# Substitutions in a minibinder against a putative pterin-4-alpha-carbinolamine dehydratase

The target was a putative pterin-4-alpha-carbinolamine dehydratase, or possibly one domain of it. The binding site lay across a largely helical surface and its adjoining loops, and the binder was a 63-residue miniprotein with three helices.

Target sequence: MMSQTELLRKKSHPVDQALTPEEIQQYLTVLDGWSLQGLHIAKSFEFKNYYQTIAFVNAIAFIVHTEDHHPELEVGYNRCVVKFYTHSVNEGLGGISENDFICAAKIDALAGNQFAPMSH

Starting binder sequence: QRFDMMIPMEKILPGATDDDKEEVAQLMLQVLEGFGPGLPKEDRDKLRAQYEEVLRKLEEKRQ

In silico complex, binder last:
Amino acid sequence: MMSQTELLRKKSHPVDQALTPEEIQQYLTVLDGWSLQGLHIAKSFEFKNYYQTIAFVNAIAFIVHTEDHHPELEVGYNRCVVKFYTHSVNEGLGGISENDFICAAKIDALAGNQFAPMSH
Amino acid sequence: QRFDMMIPMEKILPGATDDDKEEVAQLMLQVLEGFGPGLPKEDRDKLRAQYEEVLRKLEEKRQ
């Protein structure tokens, strides 16, 4: 089974095919708090206040820039929902790819190492 | 610039409490140490200087 540590060591790469539902579920088991929401995998991150929330959004840009794979973000006063999906797979019909999980793992590491998001 | 999606913290941070300013500056400096290698050196140095200045001003204010 792919681990979070193994995902962190990978870099986003060209992919042609979406992951199967079984593969998606296996990756979701490895990462804490990510779930399938519509066409995306998504996770909500909560923060002390607006300033820490915006700092997190800016920190995400470091990862997104180096991976060349952009999330959709929903940003609130003390919350950020990070959503990933891959437009180019399945001949442009889209889907979820390993790159979505590679980036998700790196965002989890960012949050865990640098921020103290509220979790339940 | 190279990180057009970044929100300009230096423009909104002055309205924050001193505790929030300190916490954000320390967080961003830690992020730059851990995740900053993806940035060009000029951009890293500029961001670092901005947050170090925030901390310097807070230290002056407390004296």

At the outset, binder helix 2 ran from target K48, N49 and Y51 toward target F62, I63 and L110, while the binder's N-terminal loop lay along target I54, N58, A61 and H65. Every binding outcome, like every structure, came from computation rather than measurement. Each variant was built on and compared with the template, meaning the best design up to that point.

## 1. V31→A

Binder V31, in helix 2, sat against target A59, F62, L110 and Q114. The prediction was that V31→A may render the binder far more potent at binding than the starting design. Of those partners, alanine kept only F62. It may have helped by removing a β-branched side chain, which suits a helix poorly and can crowd a close interface. This variant became the template.

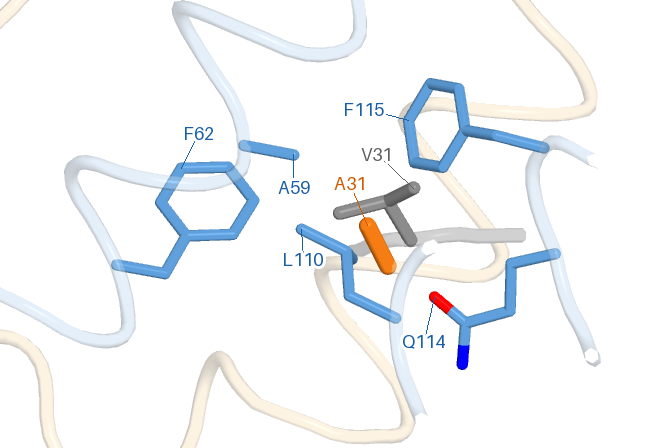
V31→A, with the old side chain in gray, the new one in orange, and target A59, F62, L110, Q114 and F115 in blue. The close-ups each come from a single predicted structure, whose polar contacts are dashed; the discussion ignores those that don't recur across predictions.

## 2. R2→I and F35→W

Binder R2, in the N-terminal loop, had no lasting target contact, while F35 in helix 2 met target F62, I63 and L110. Predicted affinity after the two substitutions improved. I2 lay against target A61, F62 and H65, and W35 added target K106 and A109 to the phenylalanine's partners. Binder Q30 also gained a hydrogen bond to the backbone of target Q114. Either new residue could have helped by burying more nonpolar surface, and both were carried forward.

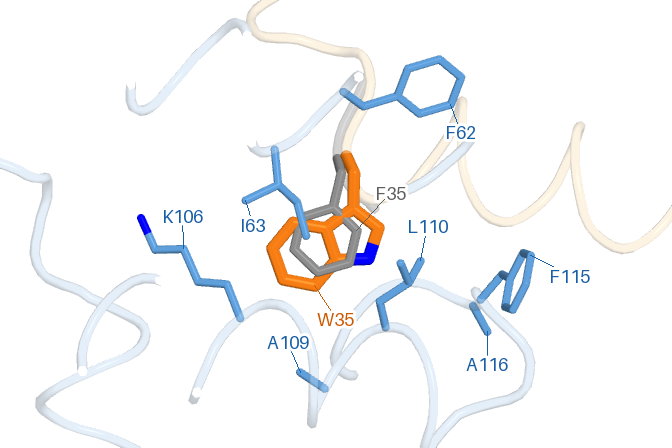
F35→W among target F62, I63, K106, A109 and L110.

## 3. M9→Y

Binder M9, in helix 1, rested on target I54. Compared with the template, M9→Y was predicted to reduce affinity. Tyrosine found no consistent partner on the target, suggesting that a rigid ring could not settle where the flexible methionine had. The template kept M9.

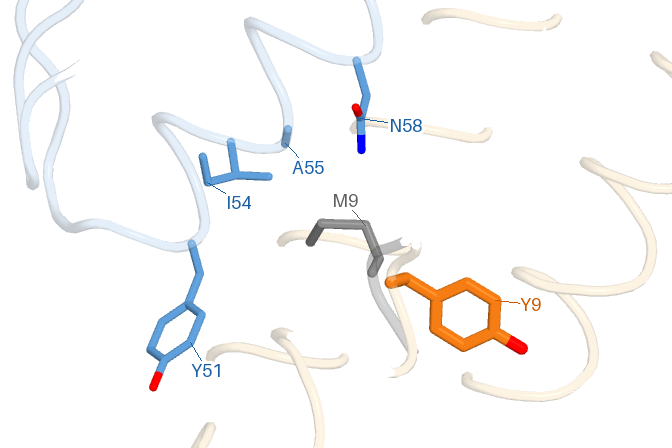
M9→Y with target Y51, I54, A55 and N58.

## 4. A31→Y

In the template, binder A31 touched target F62 and F115 and shared a backbone-to-backbone hydrogen bond with F115. For A31→Y, modelled binding persisted essentially unchanged. Tyrosine reached target A55, F56, A59 and L110, but binder G15, L27 and M28 lost their respective contacts with target Y51, F115 and N58. Gains and losses may have cancelled. Tolerance of so large a residue suggested that valine's drawback had been its branching more than its size. A31 was retained.

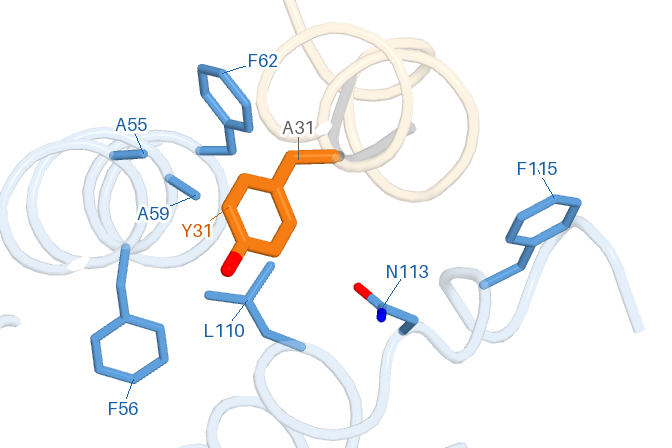
A31→Y among target A55, F56, A59, F62, L110 and F115.

## 5. L13→I and G38→H

Binder L13, in helix 1, only grazed target Y51, and G38, in the loop after helix 2, made marginal contact with target H65 and T66. According to the model, the pair may render the binder far less potent at binding than the template. H38 settled against target T66, I13 had no stable contact, and binder M9 parted from target I54. A β-branched residue in helix 1 or the loss of a flexible loop glycine could have been responsible. Neither substitution was kept.

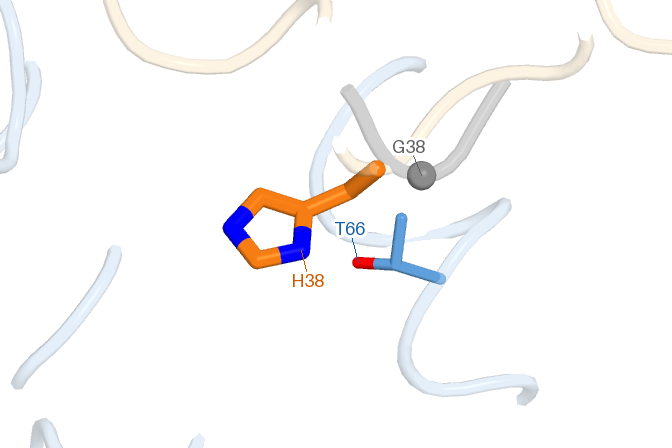
G38→H beside target T66.

## 6. E23→K and E33→F

In helix 2, binder E23 formed a salt bridge with target K48 and a hydrogen bond with target Q52, while E33 lay against target P117. Computed affinity after these substitutions was reduced. K23 still touched Q52 but made neither polar interaction, F33 stayed on P117, and binder Q30 lost its bond to target Q114. Placing a positive charge near target K48 was a plausible cause, although the two effects were not separated. Both glutamates were retained.

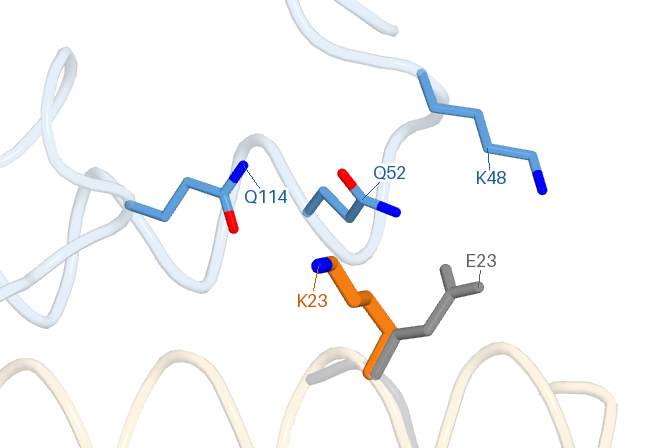
E23→K with target K48, Q52 and Q114.

## 7. D20→A and G34→S

Binder D20, in helix 2, hydrogen-bonded to target N49 and leaned on target Y51. Farther along that helix, G34 brushed target P117. The two substitutions were predicted to preserve roughly the template's affinity. A20 lost the hydrogen bond and scarcely reached Y51, whereas S34 bonded to target Q114 as binder Q30 released it. The new bond may have offset the losses, or these polar contacts may have mattered little. The template was unchanged.

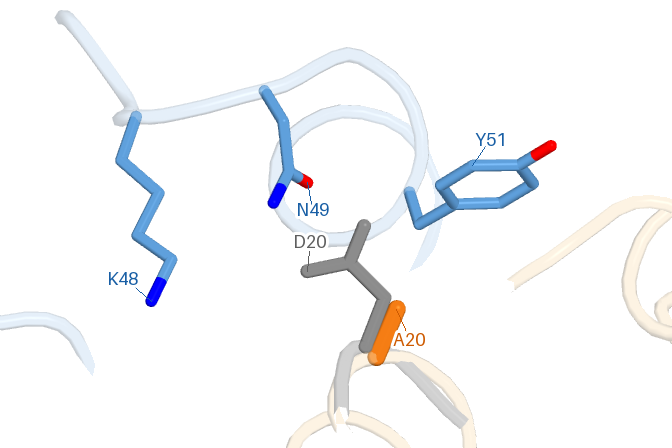
D20→A with target K48, N49 and Y51.

## 8. G38→L

Binder G38, the loop glycine lying just within reach of target H65 and T66, was next replaced on its own. Relative to the template, predicted binding deteriorated. Leucine contacted target T66, but binder M6 left target F62, and the hydrogen bonds from binder G15 and Q30 disappeared. Together with variant 5, this suggested that the loop favored a backbone shape most accessible to glycine. G38 stayed.

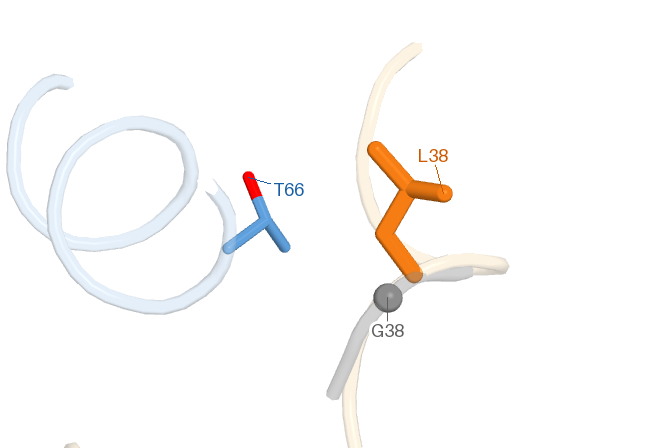
G38→L beside target T66.

## 9. M6→T

Binder M6, in the N-terminal loop, spanned target N58 and F62. The calculation indicated that M6→T may render the binder less potent at binding than the template. Threonine touched only N58, and binder Q30 lost its bond to target Q114. The shorter, more polar side chain probably could not reach the aromatic ring that methionine had covered. M6 was kept.

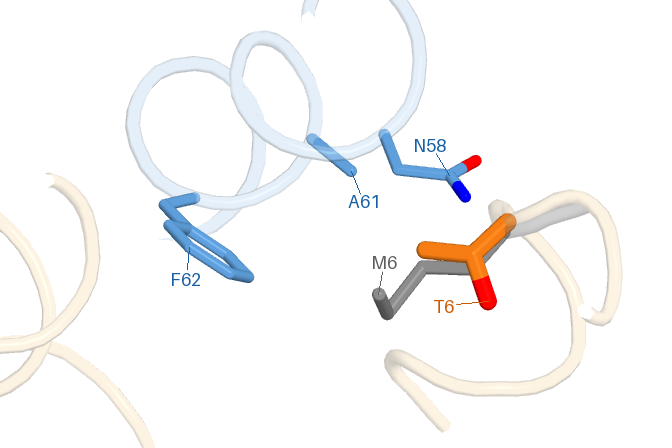
M6→T with target N58, A61 and F62.

## 10. I7→Y

Binder I7, in the same loop, lay on target I54 and hydrogen-bonded through its backbone to target N58. Predicted affinity after I7→Y was about unchanged. Tyrosine maintained both interactions and added target V57, while binder M9 picked up target A55. The position may have tolerated the ring because its hydrogen bond did not involve the side chain. I7 remained in the template.

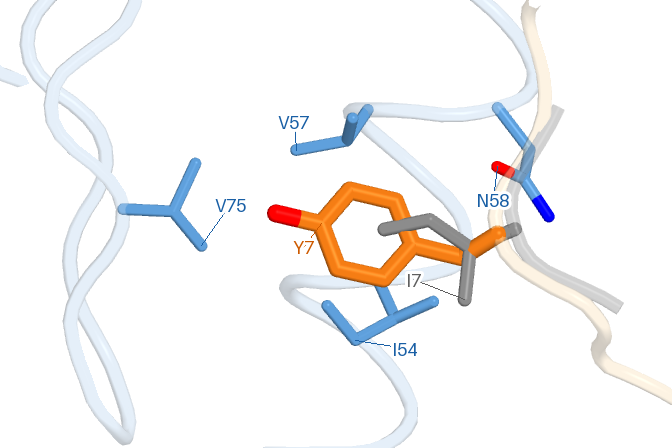
I7→Y with target I54, V57, N58 and V75.

## 11. L39→T

Binder L39, in the loop after helix 2, covered target F62 and H65. Compared with the template, L39→T was predicted to reduce affinity sharply. Threonine hardly reached either residue, and binder A31 lost its packing against target F115. The leucine probably supplied an important part of the nonpolar enclosure around target F62, and it was retained.

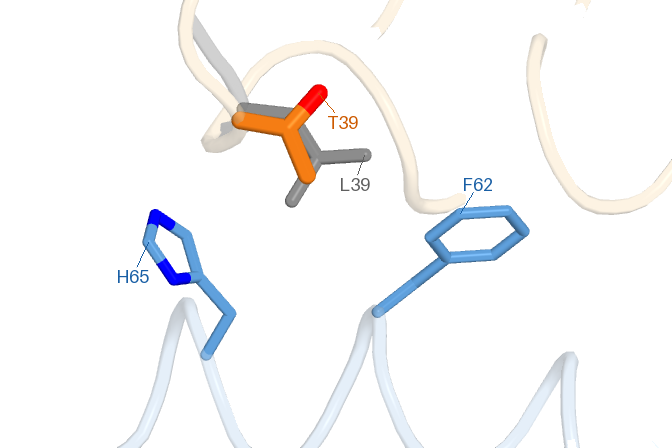
L39→T beside target F62 and H65.

## 12. M6→K and W35→Y

Binder M6 contacted target N58 and F62, and binder W35 contacted target F62, I63, K106, A109 and L110. With both replaced, modelled binding deteriorated greatly. K6 had no persistent target contact, and neighboring binder I7 lost its backbone bond to target N58. Y35 still met target F62, I63 and L110, and it hydrogen-bonded to the backbone of target K106. A charge at position 6 may have loosened the N-terminal loop, but the smaller ring at 35 could also have contributed. The pair was discarded.

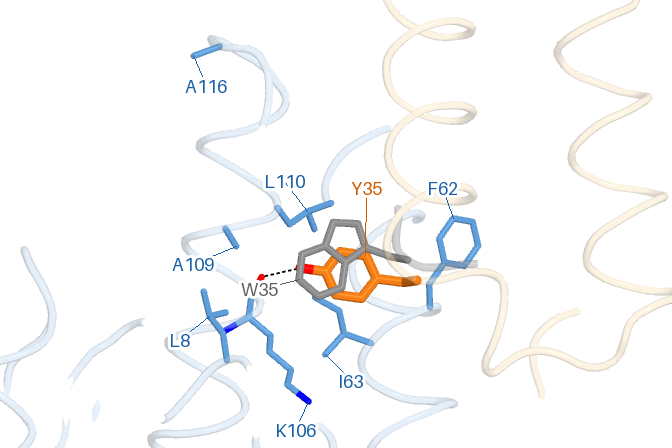
W35→Y among target F62, I63, K106, A109 and L110.

## 13. L32→R

Binder L32, in helix 2, pressed against target F62. By prediction, L32→R may render the binder far less potent at binding than the template. The variant could not be placed reliably on the target, so its contacts offered no explanation. On chemical grounds, burying a charged arginine in this nonpolar cluster would probably be costly. L32 was kept.

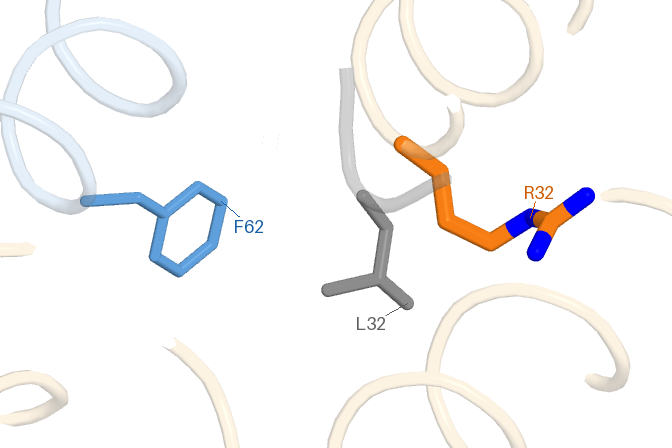
L32→R beside target F62.

## 14. I12→D

Binder I12, in helix 1, nestled against target Y51 and I54. Computed affinity after I12→D was reduced. Aspartate only skimmed target Y50, binder G15 lost its backbone bond to target Y51, and binder W35 left target L110. A short, charged side chain was probably a poor match for the hydrophobic patch, and new contacts elsewhere with target A55 and A59 did not compensate. I12 was retained.

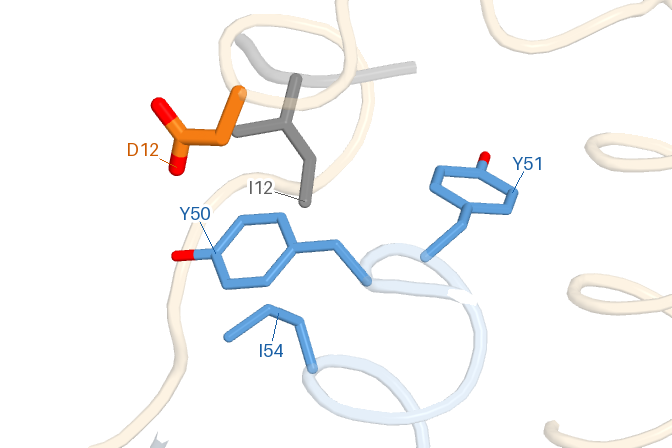
I12→D with target Y50, Y51 and I54.

## 15. L47→I

Binder L47 reached target F62 from helix 3. Compared with the template, L47→I was predicted to enhance affinity. Isoleucine touched the same residue, so the contacts did not explain the gain, although its shape may have fitted better between F62 and the binder's own core. This variant became the template.

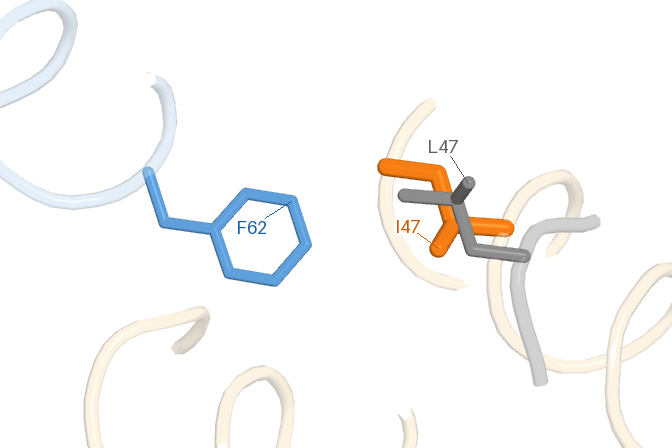
L47→I beside target F62.

## 16. V24→T and W35→Y

In helix 2 of the new template, binder V24 lay on target Y51, and W35 on target I63, K106 and A109. For this pair of substitutions, predicted binding deteriorated. T24 made only glancing contact with target Y51 and A55. Y35 met target F62, I63 and L110 and bonded to the L110 backbone, but no longer reached K106 or A109. Either added polarity at 24 or a smaller ring at 35 could account for the loss, and neither was adopted.

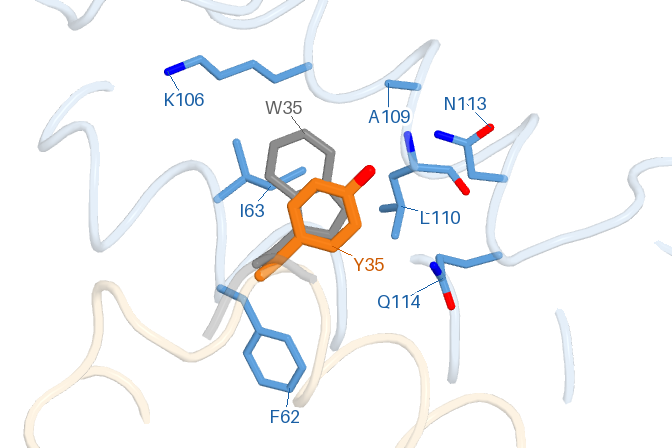
W35→Y with target F62, I63, K106, A109, L110 and Q114.

## 17. I47→M

Binder I47, in helix 3, contacted target F62. The model suggested that I47→M may render the binder less potent at binding than the template. Methionine still touched F62, which binder W35 now also reached, while binder M5 exchanged target H65 for V64. These shifts gave no clear explanation, though a flexible, unbranched chain may have packed less firmly. I47 stayed.

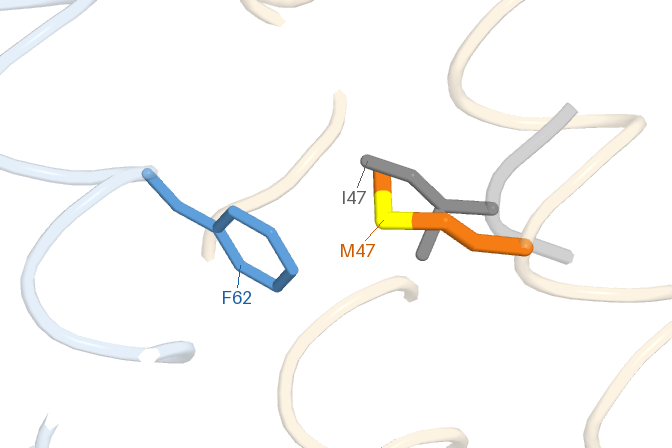
I47→M beside target F62.

## 18. I2→L and W35→Q

Binder I2 lay against target A61, F62 and H65, and binder W35 against target I63, K106 and A109. Predicted affinity after the two substitutions was reduced. L2 kept the isoleucine's partners, whereas Q35 touched only target F62 and I63. Binder M5 also lost target A61 and H70. Removal of the broad indole surface seemed the likelier cause, though it was not tested alone. The template was unchanged.

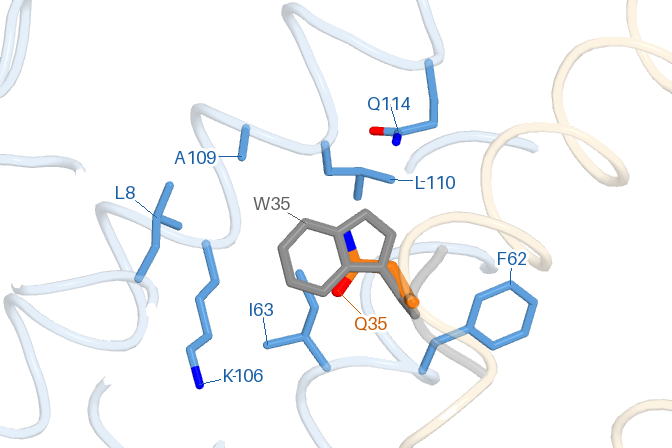
W35→Q among target F62, I63, K106, A109 and L110.

## 19. I47→W

Binder I47, the helix 3 partner of target F62, was replaced with tryptophan. Compared with the template, I47→W was predicted to reduce affinity greatly. W47 still contacted F62, but the binder's N-terminal loop rearranged its contacts: I2 lost target F62, and M5 lost target H65 and H70. The bulky ring may have crowded the cluster around F62, at a cost that the loop's new contacts did not repay. The substitution was not kept.

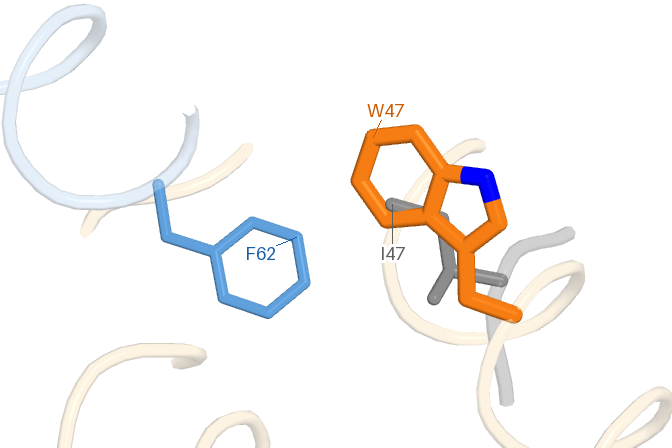
I47→W beside target F62.

## The best design and what the target favors

The best design was variant 15, which carried R2→I, V31→A, F35→W and L47→I. It was predicted to bind far better than the starting design, and its interface was modelled with confidence.

Final binder sequence: QIFDMMIPMEKILPGATDDDKEEVAQLMLQALEGWGPGLPKEDRDKIRAQYEEVLRKLEEKRQ

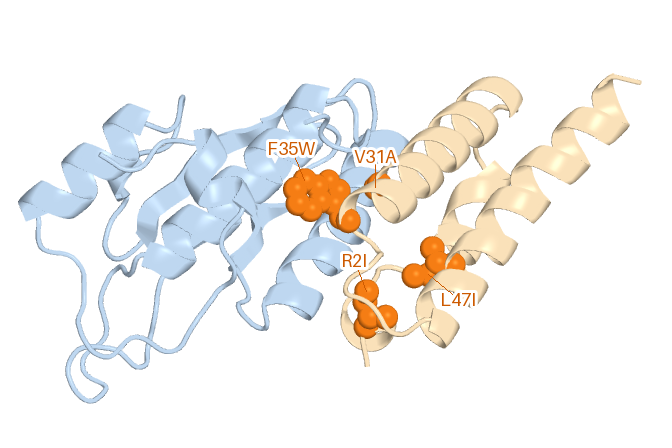
The whole final complex, with the target in pale blue, the binder in pale orange, and side chains that differ from the start as orange spheres.

The predictions favored a close-fitting nonpolar enclosure around target F62, formed by binder I2, M6, M28, A31, L32, L39 and I47. Shape mattered as well as hydrophobicity. At binder position 31, alanine was far better than valine, and tyrosine did about as well as alanine. At 47, isoleucine surpassed leucine and methionine and far surpassed tryptophan. Designs with tryptophan at 35, reaching target I63, K106 and A109, were also preferred, although neither that position nor position 2 was varied alone.

Around target Y51 and I54, the predictions favored methionine over tyrosine at binder position 9 and isoleucine over aspartate at 12. Binder position 7, whose backbone bonded to target N58, accepted either isoleucine or tyrosine. Evidence on the polar edge came only from paired substitutions, which supported keeping binder E23 opposite target K48 and suggested that binder D20 was more replaceable.

The changes to avoid, by these predictions, were charged or small polar side chains at binder positions 6, 12, 32 and 39, a bulky ring at 9 or 47, and a large residue in place of the loop glycine at 38.